The target is a hemerythrin domain-containing protein from Candidatus Sericytochromatia bacterium.

Target sequence: MMATDLLKKQHRKAEELFKKLEKGGRMTAGTLDDLATDLIAHMAIENEIFYPAVRSVQPDLIAEAIEEHAVAEFELKRLIATNPKDKAFAPRLKVLQELIEHHVEEEERDLFPKIEKALGGARSTELVAAMQQRFKEIKADDTLSLLFKGAKSADERSRAADLATAT

Starting minibinder sequence: MTMKEILVILIDDLKVDVEDNPKLLKEVDSIVKEVKKAKNMTKLELLQLAADKIIKRVEAMGPKGPMREILESVKASRGQ

Backbone model:
């Protein structure tokens, strides 16, 4: 499996979670937590492992992708802090979705094909192993606590989400 | 949507956090206008402009609140 195949698989999972969130319902809080955890881990392995390893192939596109990550991170953390019943929730979800879709499309269209041509099989295998291990480590960590630092905001979100899913 | 359109909406949403401060509301409007009027910018330049303005705006809100912690994480991500 290529390093880019791993990243594409994570992109498809994020798209599935966005689709579930658009439908709403009782599991919105859980689906949002899954999306947040997956996106933070995905962006982290790109910033920490993938991009540094392949930066020389397309330094300008990678610089752009890092800035897209920063903007997406801002919107994601803002969305997580928003009560799902607040009228601001749906617009913020849409902005995040648009940011991620734009980023994914450009990576898969413009960046990944060039990296796939430049990256040898042995090197790609080493990257996949490192990226998978780091992804697992980040997801095992308390990612929501890291997003909200100070626990209070995370606790408030959990309580609000429970109320939003009550029938 | 284009990246510019996405960024305009994202920045305009900052008004929610400062709705009771006319000076800060005016600053957000100024940033929105600057991004809308941006011409001959590369996508990277546009993203950098937006990220810089978001950081500056959140810093002006003061040292407390969830927006400040989000800011510190965003700065760390950009430092790579």
């Amino acid at each position: 499996m290529m390093a880019t195949d791993l990243l594409k698989k994570q992109h498809r999972k994020a798209e599935e979670l966005f689709k579930k969130l658009e439908k709403g319902g009782r599991m919105t809080a859980g689906t949002l937590d899954d999306l947040a955890t997956d996106l933070i881990a995905h962006m982290a392995i790109e910033n920490e492992i993938f991009y540094p390893a392949v930066r020389s192939v397309q330094p300008d596109l990678i610089a752009e992708a890092i800035e897209e990550h920063a903007v997406a991170e801002f919107e994601l953390k803002r969305l997580i802090a928003t009560n799902p019943k607040d009228k601001a929730f749906a617009p913020r979800l849409k902005v995040l979705q648009e940011l991620i879709e734009h980023h994914v499309e450009e990576e898969e269209r413009d960046l990944f094909p060039k990296i796939e041509k430049a990256l040898g099989g042995a090197r790609s295998t080493e990257l996949v192993a490192a990226m998978q291990q780091r992804f697992k480590e980040i997801k095992a960590d308390d990612t929501l606590s890291l997003l909200f630092k100070g626990a209070k905001s995370a606790d408030e979100r959990s309580r609000a989400a429970d109320l939003a899913t009550a029938t | 949507m284009t990246m510019k359109e996405i960024l305009v909406i994202l920045i305009d949403d900052l008004k929610v956090d400062v709705e009771d401060n006319p000076k800060l509301l005016k600053e957000v409007d100024s940033i929105v206008k600057e991004v809308k009027k941006a011409k001959n910018m590369t996508k990277l330049e546009l993203l950098q402009l937006a990220a810089d303005k978001i950081i500056k705006r959140v810093e002006a809100m003061g040292p407390k609140g969830p927006m400040r912690e989000i800011l510190e994480s965003v700065k760390a991500s950009r430092g790579q």

Every structure and every effect on binding here is computed rather than measured, and reflects how a structure prediction model judges the interface.

## Mutant 1: Ala51→Leu

We begin in the binder's third helix with Ala51→Leu, and the mutant ranks higher than the starting design. Alanine only grazes the target's Glu67 and Val71, whereas leucine rests against both and reaches Ala70 too. The longer nonpolar side chain probably fills space that a methyl group leaves open. This becomes the current lead.

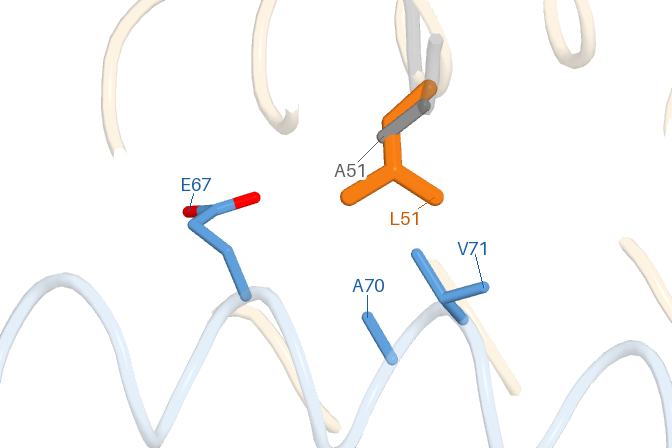
Ala51→Leu, with the old side chain in gray, the new one in orange, and the target's Glu67, Ala70 and Val71 in blue. These views use one predicted model apiece and draw its polar contacts as dashes; only those that persist from model to model count as bonds in the text.

## Mutant 2: Met67→Leu and Glu69→Ala

Adding Met67→Leu and Glu69→Ala in helix 4 makes predicted binding stronger. Leucine keeps methionine's contact with the target's Phe74 and also meets the target's Arg78. Alanine gives up only a faint touch on the target's Lys149. The extra packing may help, but we cannot divide the credit between the replacements. Both join Leu51 in the current lead.

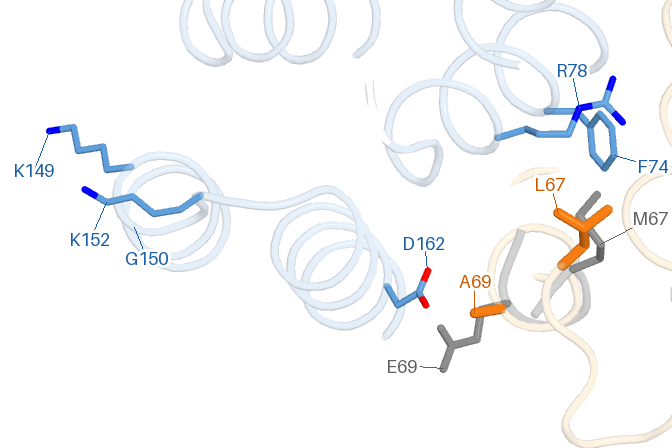
Met67→Leu and Glu69→Ala, with target residues including Phe74, Arg78 and Lys149.

## Mutant 3: Leu14→Arg

In helix 1, Leu14→Arg ranks far lower than the current lead. Leucine just brushes the target's Phe74 and Arg78, and with arginine the binder cannot be placed reliably. A positive charge near the target's Arg78 may be unwelcome, or the binder's own fold may suffer, but we have no trustworthy new contacts to check.

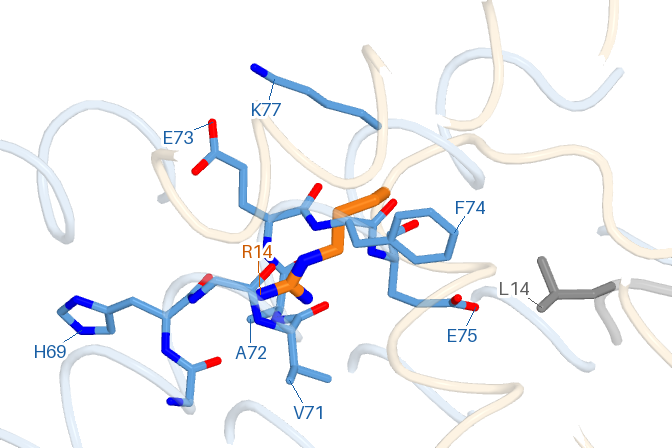
Leu14→Arg laid onto the current lead's pose, with target residues including Val71, Phe74 and Glu75.

## Mutant 4: Ile6→Leu and Leu67→Tyr

Pairing Ile6→Leu in helix 1 with Leu67→Tyr in helix 4 leaves the ranking about the same. Position 6 still lies against the target's Glu98 and Leu99, and position 67 against its Phe74 and Arg78, although the binder's Val58 loses touch with that phenylalanine. The new side chains seem to do much the same jobs as the old, and neither is kept.

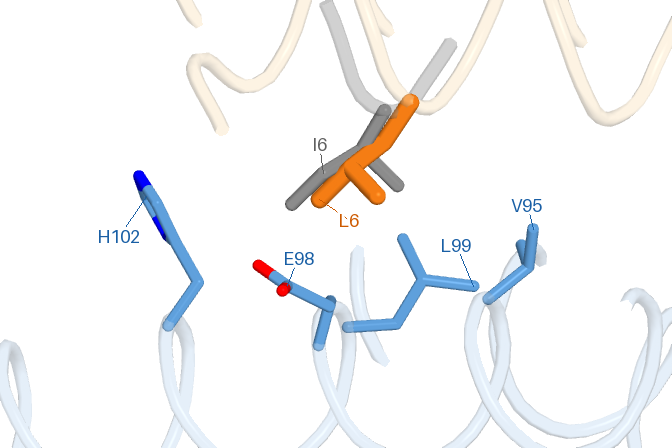
Ile6→Leu beside the target's Val95, Glu98, Leu99 and His102.

## Mutant 5: Val74→Trp

For Val74→Trp, in helix 4, the predicted effect is negative. Valine sits against the target's Phe74. Tryptophan instead contacts the target's Ala70 and Glu73 and makes a hydrogen bond to the Ala70 backbone. Apparently those additions do not make up for a compact nonpolar contact with the aromatic ring, so valine stays.

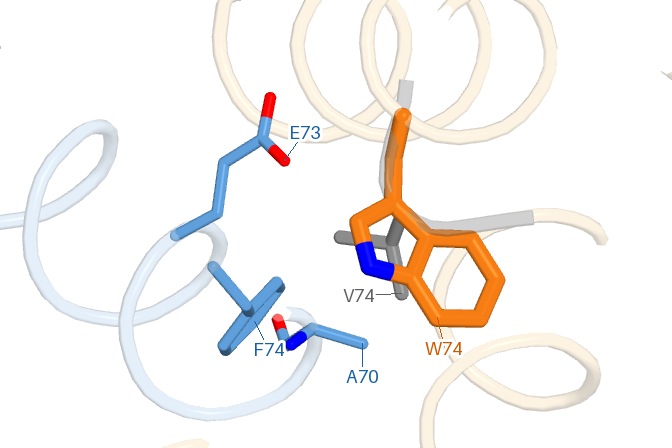
Val74→Trp with the target's Ala70, Glu73 and Phe74.

## Mutant 6: Gln48→His

Back in helix 3, Gln48→His ranks worse. Both side chains lean on the target's Glu67, so the local contact does not explain the result. Over in helix 1, the backbone hydrogen bond to the target's Arg78 passes from Leu10 to Asp13, and Asp17 gains a salt bridge to that arginine. An added salt bridge, then, need not mean a better ranking.

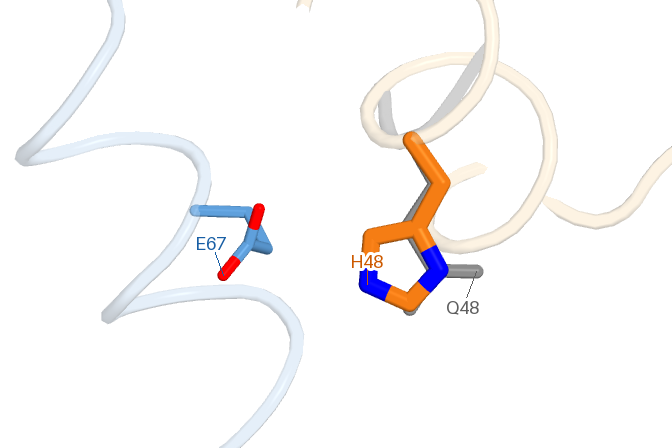
Gln48→His next to the target's Glu67.

## Mutant 7: Ser73→Gly

With Ser73→Gly in helix 4, predicted binding is essentially unchanged. Serine forms hydrogen bonds to the target's Glu73 and Lys77, while glycine hardly reaches either. These bonds seem to add little, perhaps because water can satisfy the same charged groups. The current lead keeps its serine.

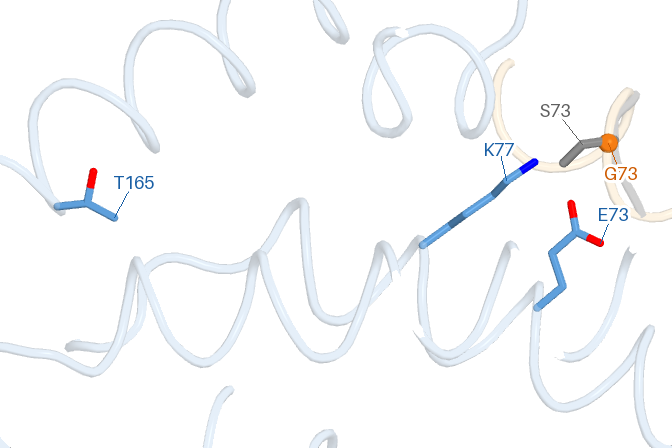
Ser73→Gly with the target's Glu73, Lys77 and Thr165.

## Mutant 8: Leu10→Met

Leu10→Met, in helix 1, ranks about level with the current lead. Leucine touches the target's Phe74 and Val95, and its backbone bonds to the target's Arg78. Of these partners methionine keeps only Val95, while picking up Val71, Glu75 and Leu99. Some packing elsewhere is lost as well. It looks like an even trade, and it is not carried forward.

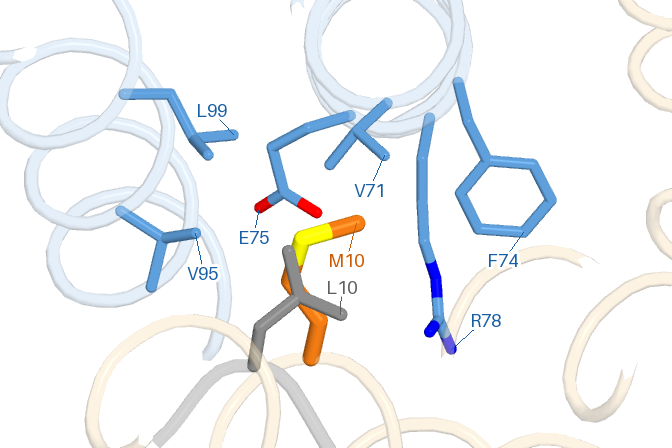
Leu10→Met among the target's Val71, Phe74, Glu75, Arg78, Val95 and Leu99.

## Mutant 9: Leu51→Phe

We return to helix 3 for Leu51→Phe, whose predicted effect is neutral. The ring holds on to the target's Ala70 and Val71 but drops leucine's contact with Glu67. Since both larger residues fare better than alanine, covering that small nonpolar patch may be what counts. Leucine remains in place.

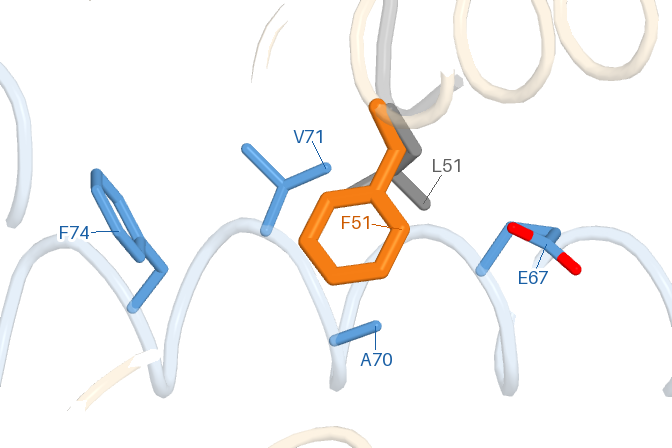
Leu51→Phe with the target's Glu67, Ala70, Val71 and Phe74.

## Mutant 10: Leu47→Ala and Leu67→Ala

When Leu47→Ala in helix 3 accompanies Leu67→Ala in helix 4, predicted binding is much weaker. Leu47 lies along the target's Glu67 and Glu68, and Leu67 along its Phe74 and Arg78. The alanines make only glancing contacts. Even charged side chains offer carbon atoms to pack against, and lost packing is the likely cause, though we cannot say which site matters more.

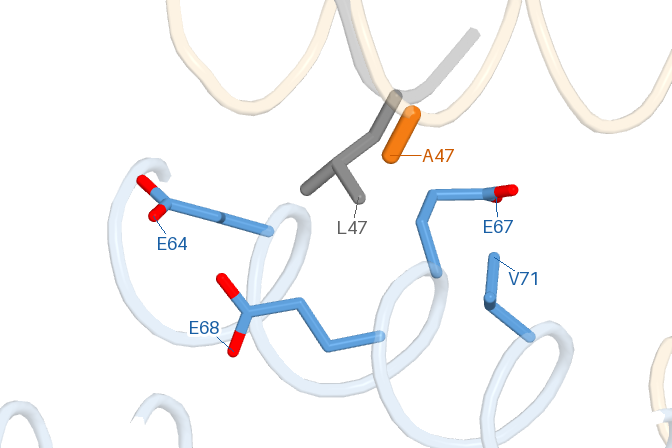
Leu47→Ala with the target's Glu64, Glu67, Glu68 and Val71.

## Mutant 11: Leu51→Tyr and Arg78→Gln

The mutant carrying Leu51→Tyr and Arg78→Gln ranks lower, and its pose shifts. Tyrosine still covers the target's Ala70 and Val71, but exchanges Glu67 for Arg157. In helix 4, the binder's Arg78 rests on the target's Glu67 and Ala70 and forms a salt bridge with that glutamate, while glutamine finds no lasting partner. Since phenylalanine is tolerated at 51, the lost arginine is a plausible cause, but so is tyrosine's hydroxyl.

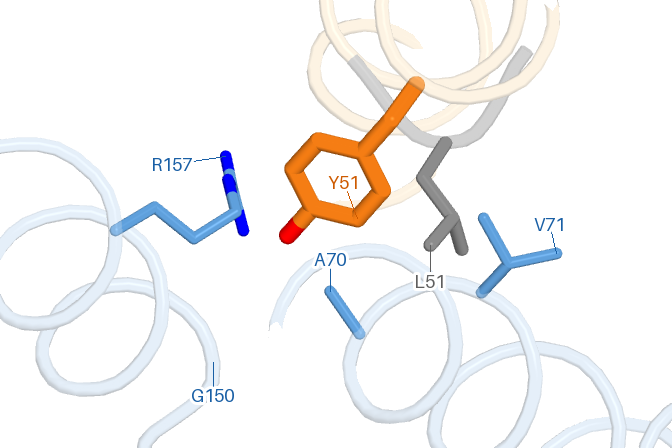
Leu51→Tyr, with the old binder laid onto the new pose and target residues including Ala70, Val71 and Arg157.

## Mutant 12: Ser77→Arg and Arg78→Lys

Two neighboring replacements in helix 4, Ser77→Arg and Arg78→Lys, have a negative predicted effect. At 77, a hydrogen bond to the target's Glu73 becomes a salt bridge with packing. At 78, lysine preserves the bridge to the target's Glu67 but no longer nestles against it or Ala70. Charge alone may be insufficient at 78, although the new Arg77 could also be responsible.

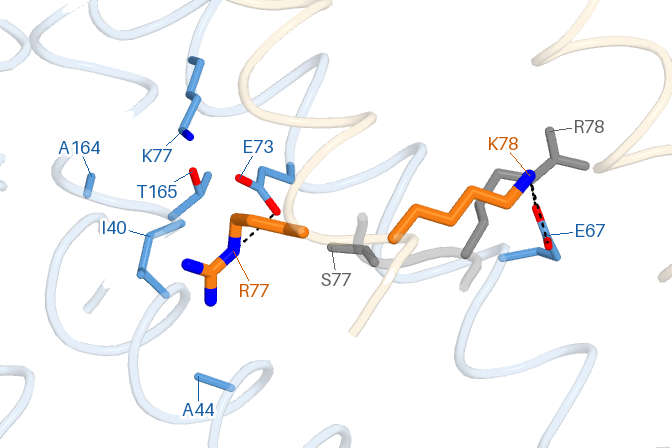
Ser77→Arg and Arg78→Lys, with target residues including Glu67, Glu73 and Lys77.

## Mutant 13: Leu7→Ala and Val16→Ala

Together, Leu7→Ala and Val16→Ala in helix 1 rank far worse. Position 7 loses its hold on the target's Val71, while position 16 only skims the target's Arg92 before and after. The binder's Met3 and Leu10 also lose contacts. The visible change points toward Leu7, but either replacement could disturb how this helix sits.

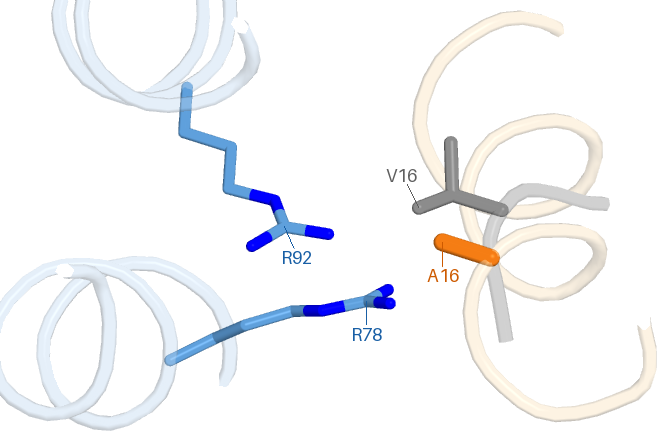
Val16→Ala near the target's Arg78 and Arg92.

## Mutant 14: Asp13→Tyr and Leu14→Gly

Staying in helix 1, Asp13→Tyr with Leu14→Gly makes predicted binding far weaker. In the current lead, Asp13 forms salt bridges with the target's Arg78 and Arg92, while Leu14 is at the fringe of the interface. The mutant has no dependable pose to compare. Tyrosine removes the negative charge and glycine tends to destabilize helices, so either could contribute.

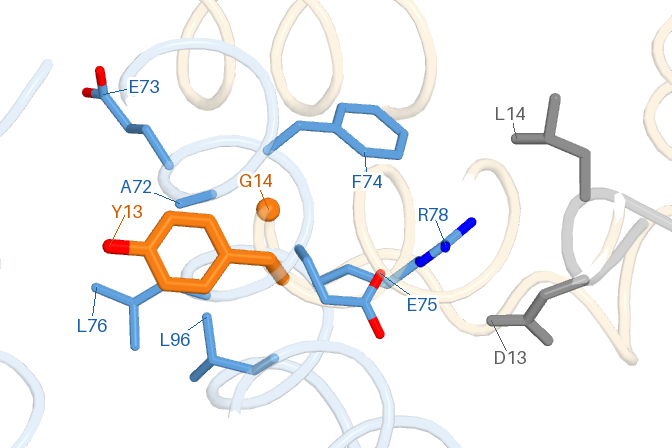
Asp13→Tyr and Leu14→Gly laid onto the current lead's pose, with target residues including Phe74, Glu75 and Arg78.

## Mutant 15: Ile70→Arg

Ile70→Arg, in helix 4, ranks lower. Isoleucine fits against the target's Phe74, Lys77 and Arg78. Arginine keeps the first two and bonds to the Lys77 backbone, but both it and the binder's Leu67 part from the target's Arg78. A positive side chain probably suits this already positive patch less well than a nonpolar one.

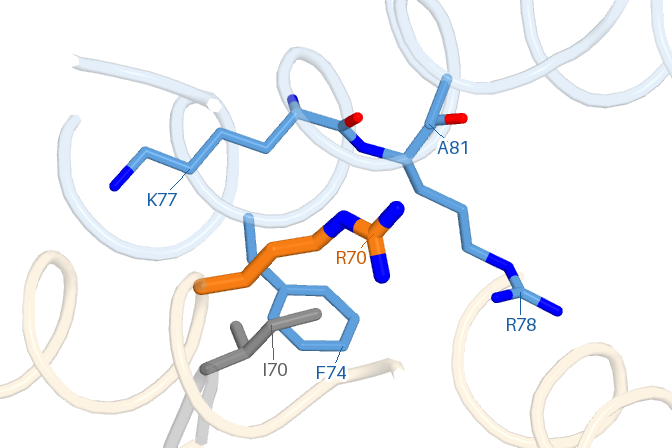
Ile70→Arg with the target's Phe74, Lys77, Arg78 and Ala81.

## Mutant 16: Ile6→Leu

Now Ile6→Leu comes on its own, and the ranking hardly moves. Either isomer rests on the target's Glu98 and Leu99, which suggests that the exact branching matters little here. That agrees with the earlier paired mutant, and isoleucine is retained.

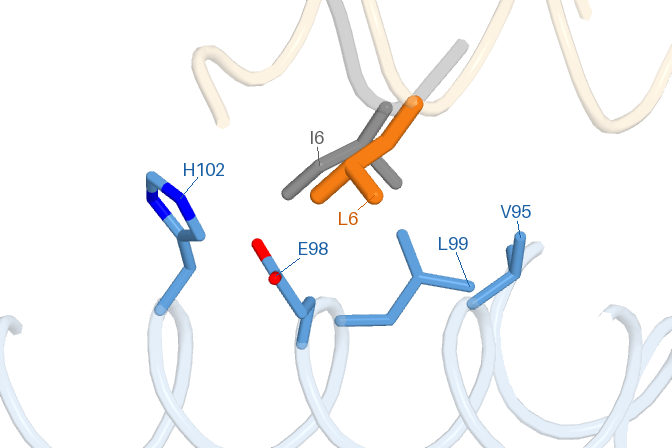
Ile6→Leu with the target's Val95, Glu98, Leu99 and His102.

## Mutant 17: Met3→Leu

Near the start of helix 1, Met3→Leu has no clear predicted effect. Methionine spans the target's Glu68, Leu99 and His102, while leucine keeps only His102. The binder's Lys43 also loses its salt bridges to the target's Glu64 and Glu68. The contacts do not explain why these losses cost so little. The current lead is unchanged.

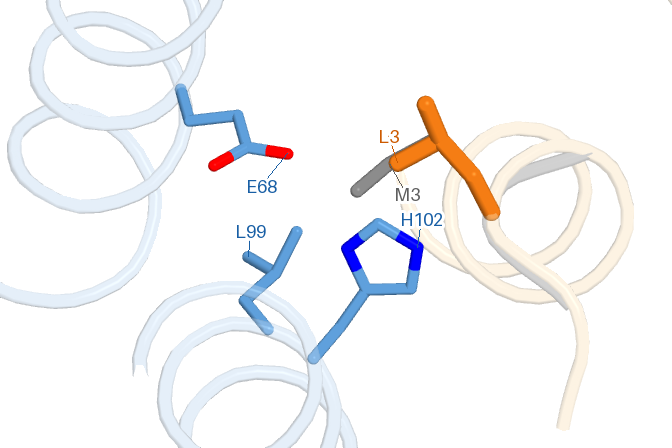
Met3→Leu beside the target's Glu68, Leu99 and His102.

## Mutant 18: Leu14→Ile

After Leu14→Ile in helix 1, predicted binding is about the same. Isoleucine settles onto the target's Phe74, which leucine only brushes, while other contacts come and go. Set beside the arginine and glycine mutants, this suggests that a sizable nonpolar residue suits position 14. The replacement is not kept.

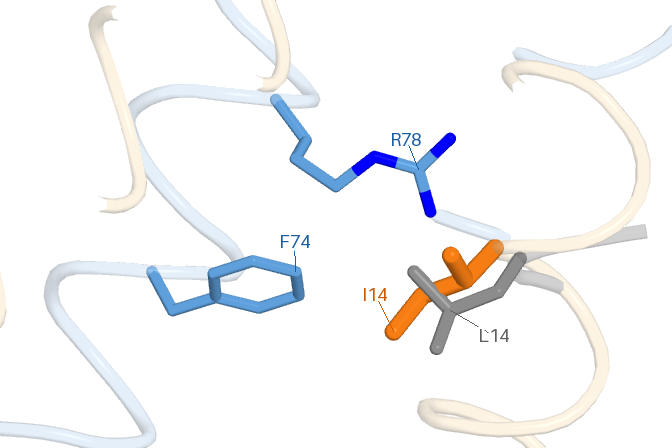
Leu14→Ile with the target's Phe74 and Arg78.

## What the predictions favor

The best design overall is mutant 2, carrying Ala51→Leu, Met67→Leu and Glu69→Ala. It ranks far higher than the start, and its interface is predicted with confidence.

Final sequence: MTMKEILVILIDDLKVDVEDNPKLLKEVDSIVKEVKKAKNMTKLELLQLALDKIIKRVEAMGPKGPLRAILESVKASRGQ

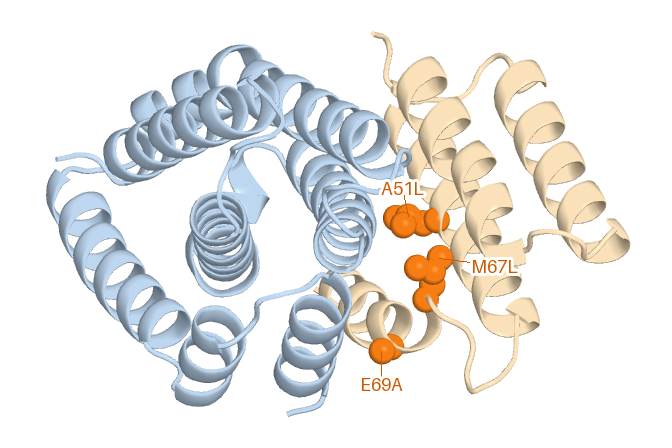
The final complex, with the target in pale blue, the binder in pale orange, and the side chains from Ala51→Leu, Met67→Leu and Glu69→Ala as orange spheres.

So what does this target want? The predictions favor nonpolar side chains around its Ala70, Val71 and Phe74. On the binder, Leu7 and Leu51 cover the valine, while Leu10, Ile54, Val58, Leu67, Ile70 and Val74 surround the phenylalanine, and Leu47 lies along the neighboring glutamates. The clearest single lesson is at binder position 51, where leucine outranks alanine and phenylalanine does about as well as leucine.

Around that center, the favored design matches charges. The binder's Asp13 pairs with the target's Arg78 and Arg92, and the binder's Arg78 with the target's Glu67, though the evidence for keeping each comes only from double mutants. There is room for similar nonpolar residues at binder positions 3, 6, 10 and 14, and the hydrogen bonds from Ser73 appear dispensable.

On the binder, the predictions argue against arginine at 14 or 70, tryptophan at 74 and histidine at 48, and strongly against trimming 47 and 67, or 7 and 16, to alanine together. They favor a well-filled, mostly aliphatic center with complementary charges at its edges.